The target is a bacterial peptidyl-prolyl cis-trans isomerase C, an enzyme that helps flip the peptide bond preceding proline. Its site is a pocket of hydrophobic and histidine side chains, bordered by loops and helices.

Target sequence: MPKAMARHILVKTEAEAAQLKKRIANGEAFDVLAKKYSTCPSGKKGGDLGEVRPGQMVRSIDLVIFKKPLREVHGPVKSQFGYHLVQVFYRD

The starting design is an 80-residue minibinder with four helices: GKEEEARESLYRGLIFAEFNPDIFKLIKFVVESGDYKKVKVEDVPISEASKEIAERFLEALKSDEAEEYIEEMKKLVEEN

Structure prediction before any mutation:
């Protein structure tokens, strides 16, 4: 019964996502940028997704959440809604 | 209590709609419904992995807490 705890930022273009990723790498706070720029309702809470289980996301994001290294910001990852930056804090 | 659980379930539905096509389709169906409190999980094709989120979301729509989330759901559907 695997589960993960994650957050994300959703923006409309790959260029926007890439710029935000660079800004985070340069020390700007993920949660602050999520509140300012994310088009997802989770942006109001710093991009917090809470608990996620396998299969609850599109495959590309599911792969990031359950296979990619913890604490790193991953992306841009494309979905029908735009481009996601995803960070995972905990995984079973 | 019950109010906090309903708010969390509504919030999770809204955020999962941005990267779970089943949940987005469910919310679209709810927005387009004339009586959103009567929508059932069986009204929309939902994968087994998404069923718990969908069921909790629909149950929370029956609560008084749902009112403040209706406009957020409409915006989500209109923008996507």
């Amino acid at each position: 019964m695997p589960k993960a705890m994650a957050r994300h930022i959703l923006v409309k273009t790959e260029a926007e996502a890439a710029q935000l990723k660079k800004r985070i790498a340069n020390g700007e706070a993920f949660d602050v940028l999520a509140k300012k720029y994310s088009t997802c309702p989770s942006g109001k809470k710093g991009g917090d997704l809470g608990e996620v289980r396998p299969g609850q996301m599109v495959r590309s994001i599911d792969l990031v959440i359950f296979k990619k290294p913890l604490r790193e910001v991953h992306g841009p990852v494309k979905s029908q809604f735009g481009y996601h930056l995803v960070q995972v804090f905990y995984r079973d | 209590g019950k109010e906090e659980e309903a708010r969390e379930s509504l919030y999770r539905g809204l955020i999962f709609a941005e990267f779970n096509p089943d949940i987005f389709k469910l919310i679209k169906f709810v927005v387009e419904s004339g009586d959103y409190k009567k929508v059932k999980v069986e009204d929309v094709p939902i994968s087994e992995a998404s069923k718990e989120i969908a069921e909790r979301f629909l149950e929370a729509l029956k609560s008084d807490e749902a009112e403040e989330y209706i406009e957020e759901m409409k915006k989500l559907v209109e923008e996507n």

All structures and binding changes here are computational predictions, not laboratory measurements. Each design modifies the best one so far, called the working design, and every substitution is in the binder.

## Design 1: Ala17Ile and Asn20Thr

Problem: What happens with Ala17Ile in helix 1 and Asn20Thr in the following loop?

Solution: The pair is predicted to impair binding and is dropped. Ala17 only grazes target Phe81, while Asn20 rests against target Gln56 and hydrogen-bonds to its backbone. Losing that bond could matter, but the variant cannot be placed reliably, leaving the cause open.

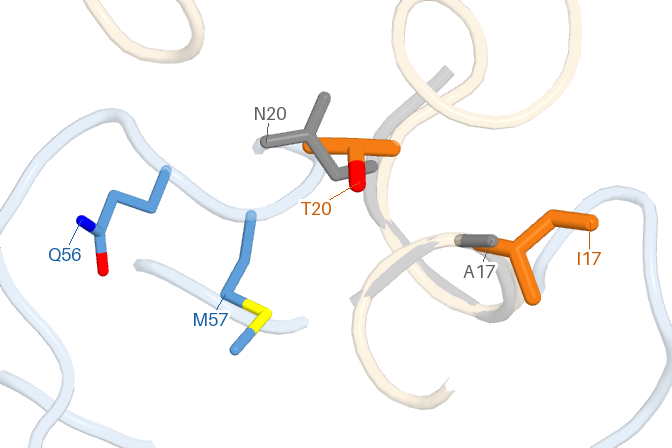
Asn20Thr and Ala17Ile near target Gln56 and Met57, with old side chains gray, new ones orange and target residues blue. Only one of the repeated predictions is pictured each time, with dashes for its possible hydrogen bonds; the discussion ignores those that don't recur across predictions.

## Design 2: Ile15Trp and Ile53Ser

Problem: How does Ile15Trp in helix 1 fare alongside Ile53Ser in helix 3?

Solution: The design ranks lower and is set aside. Ile15 sits against target Cys40, Pro41, Ser42 and Leu49, and Ile53 against target Gln56. Tryptophan may crowd its niche, or serine may give up packing; no dependable complex emerges to show which.

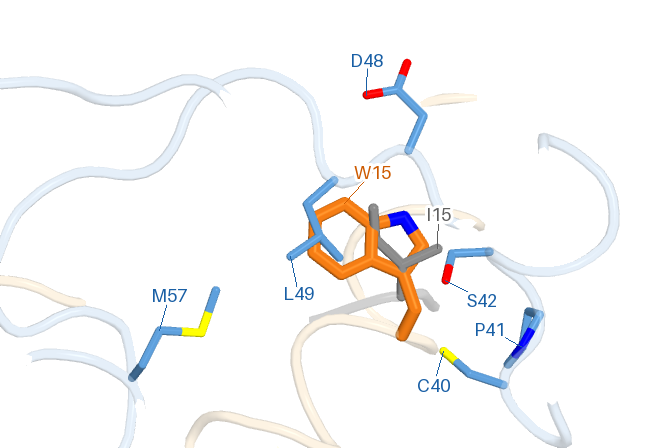
Ile15Trp beside target Cys40, Pro41, Ser42 and Leu49.

## Design 3: Ser50Ala and Ile53Met

Problem: What do Ser50Ala and Ile53Met, both in helix 3, change?

Solution: Predicted affinity is about the same, so the working design stays. Position 50 loses a faint touch on target Gly55, and methionine only brushes target Gln56, where isoleucine packs. This edge seems to tolerate some loosening.

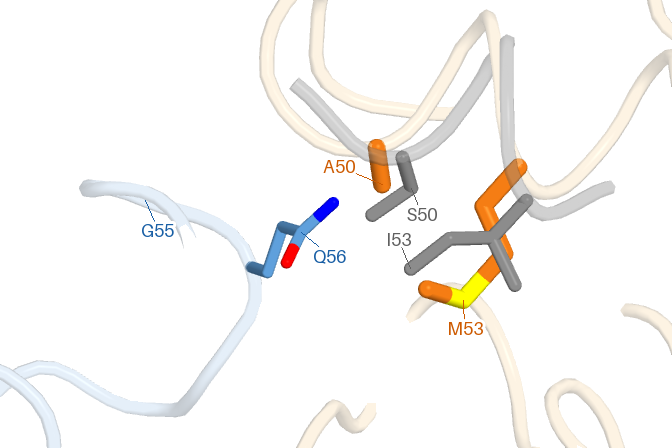
Ile53Met and Ser50Ala with target Gly55 and Gln56.

## Design 4: Phe16Asn

Problem: What is the effect of Phe16Asn in helix 1?

Solution: Predicted affinity is lower, and Phe16 stays. Its ring lies against target Gln56 and Met57, whereas the variant has no trustworthy placement. A small polar amide is probably a poor partner for the greasy methionine.

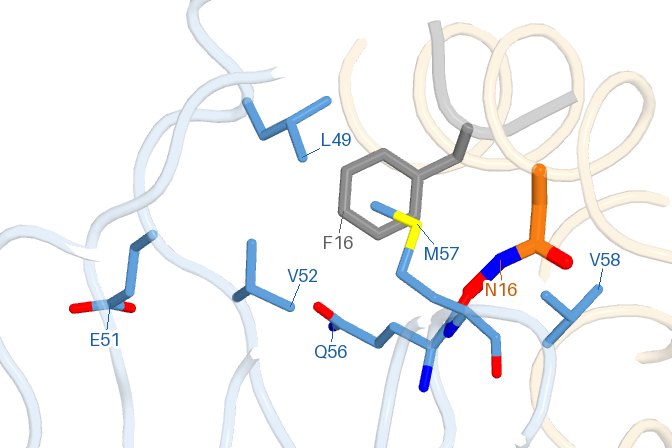
Phe16Asn near target Val52, Gln56 and Met57.

## Design 5: Ile15Thr and Ile27Val

Problem: Do Ile15Thr in helix 1 and Ile27Val in helix 2 shift the ranking?

Solution: The design ranks about level, and neither is kept. Threonine only skims isoleucine's partners, target Cys40, Pro41, Ser42 and Leu49, while position 27 has no lasting target contact either way. A new salt bridge from binder Glu8 to target Lys45 may offset the lighter packing.

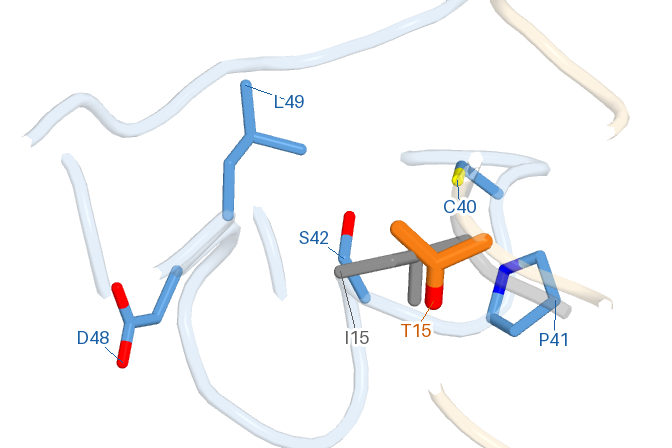
Ile15Thr with target Cys40, Pro41, Ser42 and Leu49.

## Design 6: Ala17Lys and Ala49Ser

Problem: What follows from Ala17Lys in helix 1 plus Ala49Ser in helix 3?

Solution: Together they are predicted to impair binding, so both alanines remain. Ala17 lightly touches target Phe81, and Ala49 nestles against target Gly55. Either spot might disfavor a larger, polar group, but the new complex is too uncertain to tell.

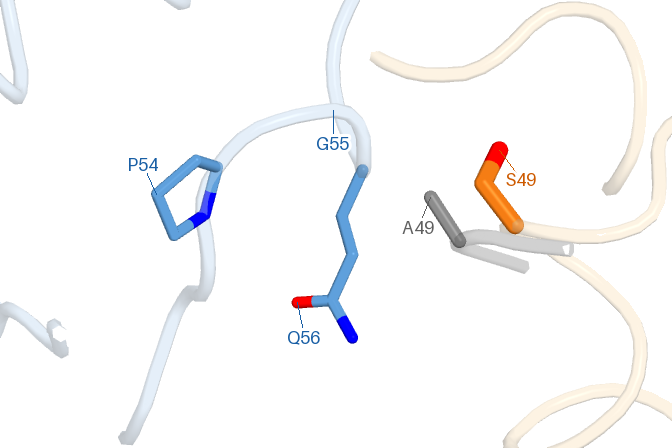
Ala49Ser, overlaid on the earlier design's pose, near target Pro54, Gly55 and Gln56.

## Design 7: Phe19Leu

Problem: How does Phe19Leu, at the end of helix 1, affect the design?

Solution: Predicted affinity is far higher, and this becomes the working design. Like phenylalanine, leucine contacts target His8, Leu49, Met57, Ile61 and His84, and its backbone hydrogen-bonds to that of target Val58. The unchanged partners do not explain the gain; perhaps the smaller, flexible side chain fits the pocket more comfortably than a rigid ring.

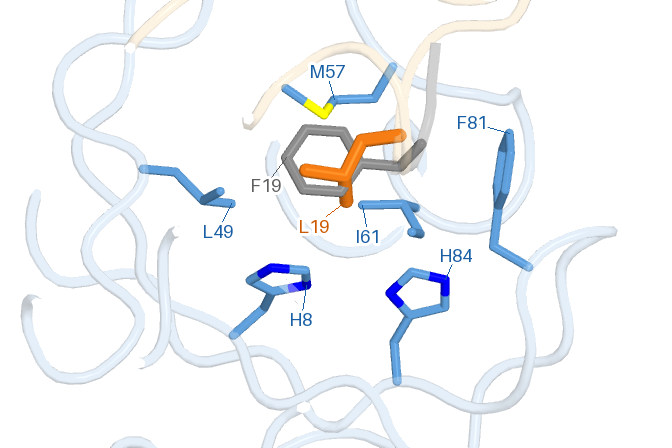
Phe19Leu among target His8, Leu49, Met57, Ile61 and His84.

## Design 8: Phe24Val

Problem: What does Phe24Val do in helix 2?

Solution: It ranks lower and is discarded. Both side chains meet target Phe81, which binder Pro21 now also reaches, but binder Leu19 loses target Ile61 and His84. The larger ring may hold the binder at an angle that seats Leu19 fully.

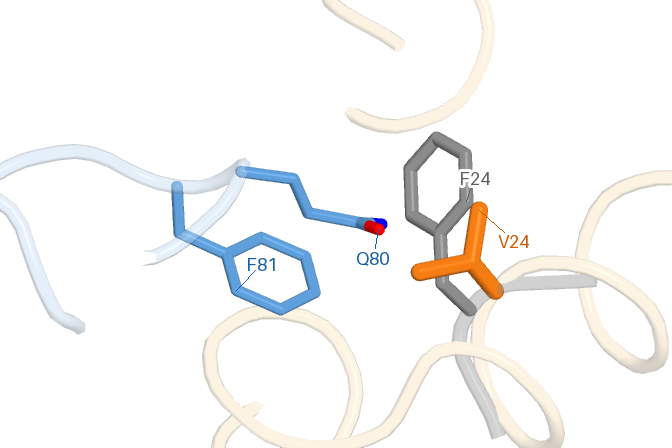
Phe24Val beside target Gln80 and Phe81.

## Design 9: Asn80Leu

Problem: Does Asn80Leu, at the binder's C-terminus, make a difference?

Solution: Predicted binding is essentially unchanged, and Asn80 stays. Leucine keeps the contact with target Phe81 and adds target Gln80. Chain ends are often mobile, which may limit the value of extra packing here.

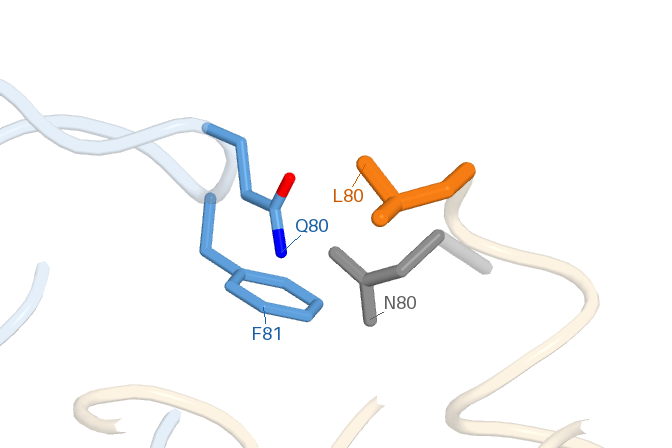
Asn80Leu with target Gln80 and Phe81.

## Design 10: Glu52Trp

Problem: How does helix 3 respond to Glu52Trp?

Solution: The substitution is predicted to impair binding and is not kept. Glu52 forms a salt bridge with target Arg53, while uncharged tryptophan finds no consistent partner. Hydrogen bonds from binder Arg12 to target Leu49 and from binder Ala49 to target Gln56 also disappear, suggesting a wider disturbance.

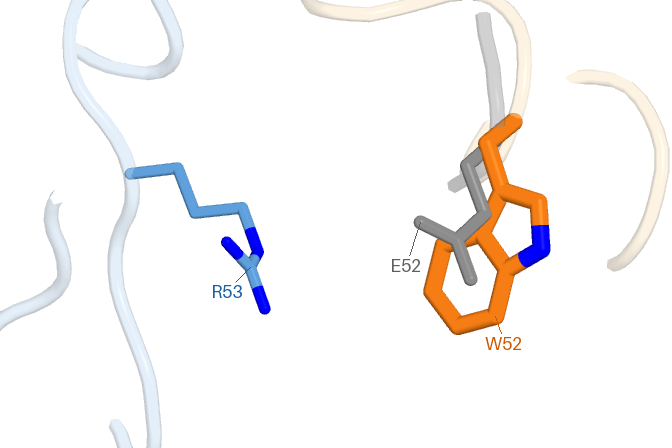
Glu52Trp near target Arg53.

## Design 11: Leu19Trp and Ile53Gln

Problem: What comes of pairing Leu19Trp in helix 1 with Ile53Gln in helix 3?

Solution: The design ranks far lower and is dropped. In the working design, Leu19 fills the pocket and Ile53 leans on target Gln56; the variant yields no credible binding arrangement. Tryptophan is plausibly too large, though the glutamine may contribute.

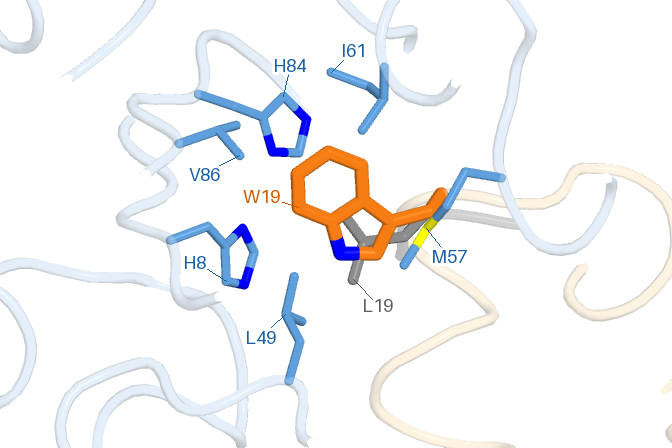
Leu19Trp among target His8, Leu49, Met57, Ile61, His84 and Val86.

## Design 12: Leu19Ile

Problem: How does Leu19Ile, a swap between isomers, compare?

Solution: Predicted affinity is lower, so Leu19 remains. Isoleucine retains target Leu49, Met57 and Ile61 and the backbone bond to target Val58, but misses target His8 and His84. Binder Phe16 also trades target Met57 for Val52. With size unchanged, branching closer to the backbone probably suits this pocket less well.

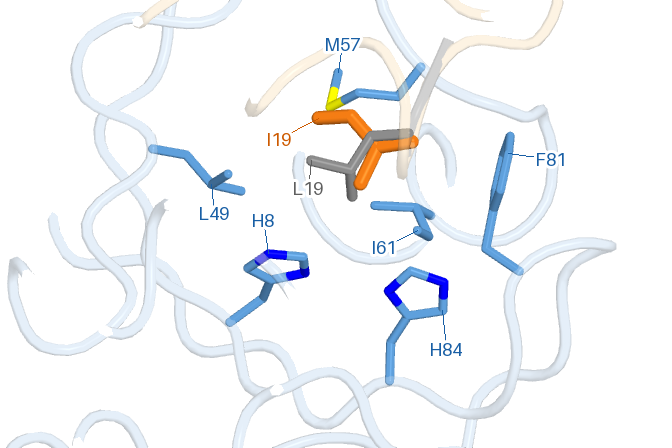
Leu19Ile with target His8, Leu49, Met57, Ile61 and His84.

## Design 13: Arg12Lys

Problem: What happens with Arg12Lys in helix 1?

Solution: The ranking hardly moves, and Arg12 stays. Arginine hydrogen-bonds to the backbone at target Leu49 and Glu51, while lysine keeps only the Glu51 bond. A long, positively charged donor appears sufficient in this setting.

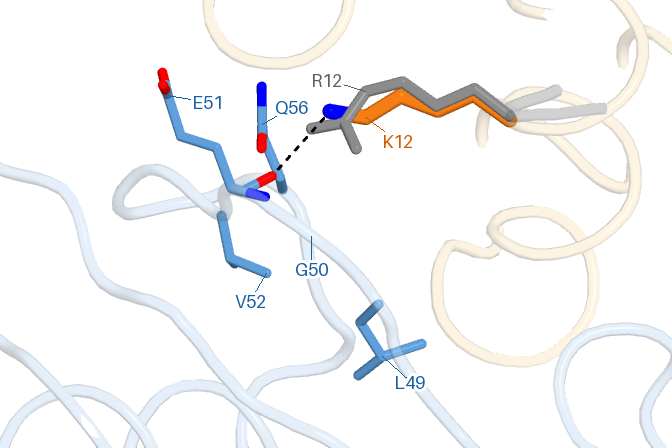
Arg12Lys near target Leu49, Gly50 and Glu51.

## Design 14: Glu8Ala and Phe16Ile

Problem: Where do Glu8Ala and Phe16Ile, both in helix 1, leave the design?

Solution: Predicted affinity is similar, and neither is carried forward. Position 8 gives up a glancing contact with target Lys45. Isoleucine loses target Gln56 but holds target Met57. Given the asparagine result, hydrophobic character may matter more at position 16 than an aromatic ring.

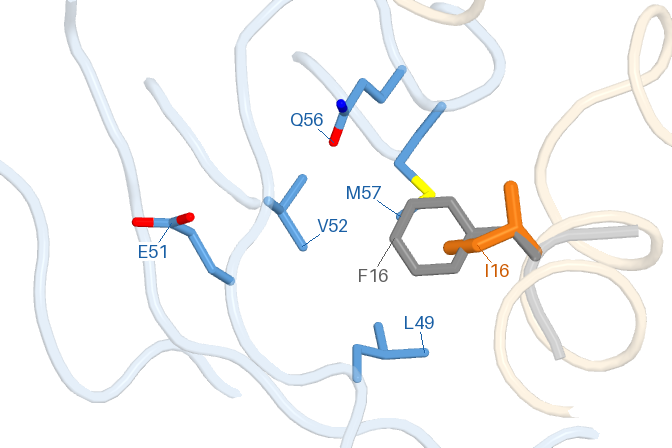
Phe16Ile beside target Val52, Gln56 and Met57.

## Design 15: Ile15Val and Ala60Gly

Problem: What is the result of Ile15Val in helix 1 with Ala60Gly in helix 3?

Solution: The pair is predicted to improve binding, and both enter the working design. Valine keeps target Pro41 and Ser42 but releases target Cys40, while binder Tyr11 gains target Pro41. Position 60 makes no persistent target contact before or after. A shorter side chain may let helix 1 settle against the proline, but neither substitution can be credited alone.

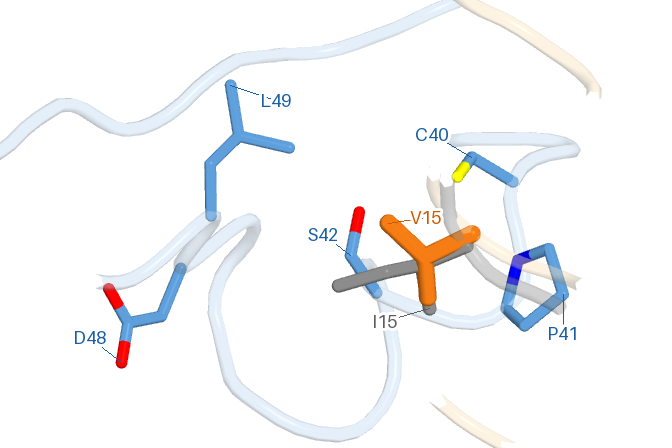
Ile15Val with target Cys40, Pro41 and Ser42.

## Design 16: Arg12Lys and Ala49Ile

Problem: How does Arg12Lys behave when joined by Ala49Ile in helix 3?

Solution: The design ranks lower and is set aside. Lysine makes neither of arginine's hydrogen bonds and merely brushes target Glu51. Isoleucine packs against target Gln56 as well as Gly55, and binder Tyr11 loses target Pro41. Since Arg12Lys alone is neutral in an earlier working design, bulk at position 49 is the likelier, though unproven, cause.

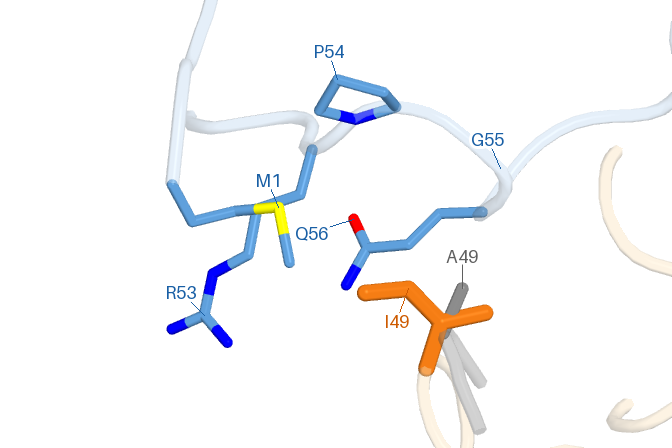
Ala49Ile near target Pro54, Gly55 and Gln56.

## Design 17: Glu18His

Problem: What does Glu18His change in helix 1?

Solution: Predicted affinity is higher, and the substitution is kept. In the working design Glu18 contacts target Leu10 and Phe81; histidine contacts target Leu10, Cys40 and Pro41. Binder Leu14 also gains target Pro41, and binder Leu76 gains target Phe81. A mostly neutral ring probably suits this largely nonpolar patch better than a carboxylate.

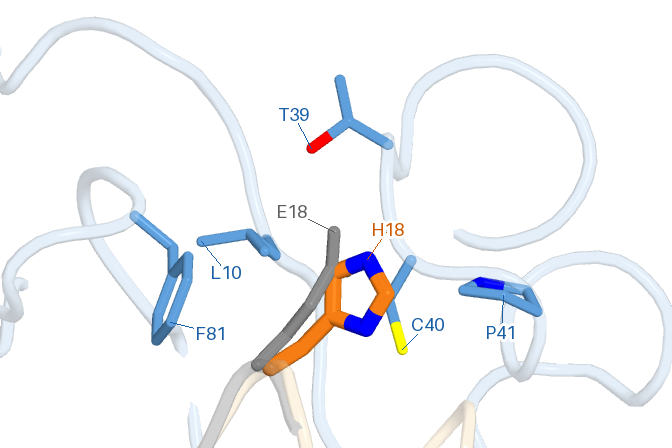
Glu18His among target Leu10, Cys40, Pro41 and Phe81.

## What this target wants

The best design carries Ile15Val, Glu18His, Phe19Leu and Ala60Gly. It ranks far higher than the start, with a confidently predicted interface.

Final sequence: GKEEEARESLYRGLVFAHLNPDIFKLIKFVVESGDYKKVKVEDVPISEASKEIAERFLEGLKSDEAEEYIEEMKKLVEEN

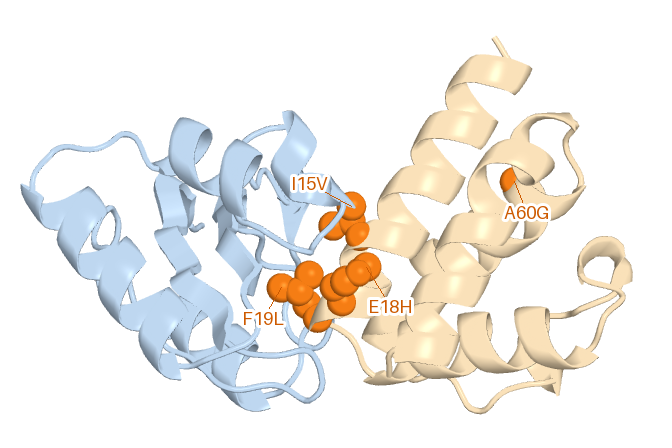
The final complex, with the target pale blue, the binder pale orange and side chains that differ from the start as orange spheres.

The predictions favor an interface carried by helix 1 and anchored by leucine at position 19, which reaches target His8 and His84 within the hydrophobic pocket. Beside it, they favor a hydrophobic residue at 16 against target Met57 and histidine at 18 against target Leu10, Cys40 and Pro41. Binder Tyr11, Leu14 and a compact Val15 also gather around that proline, although valine's benefit is seen only together with Gly60.

Around this core, the favored design keeps hydrogen-bond donors at 12 and 20 facing the target backbone, a large ring at 24 against target Phe81, a small alanine at 49 against target Gly55, and glutamate at 52.

The predictions argue against phenylalanine or isoleucine at 19, asparagine at 16, valine at 24 and tryptophan at 52. Tryptophan at 15 or 19 and larger residues at 17 or 49 also look unfavorable, though that evidence comes only from paired substitutions.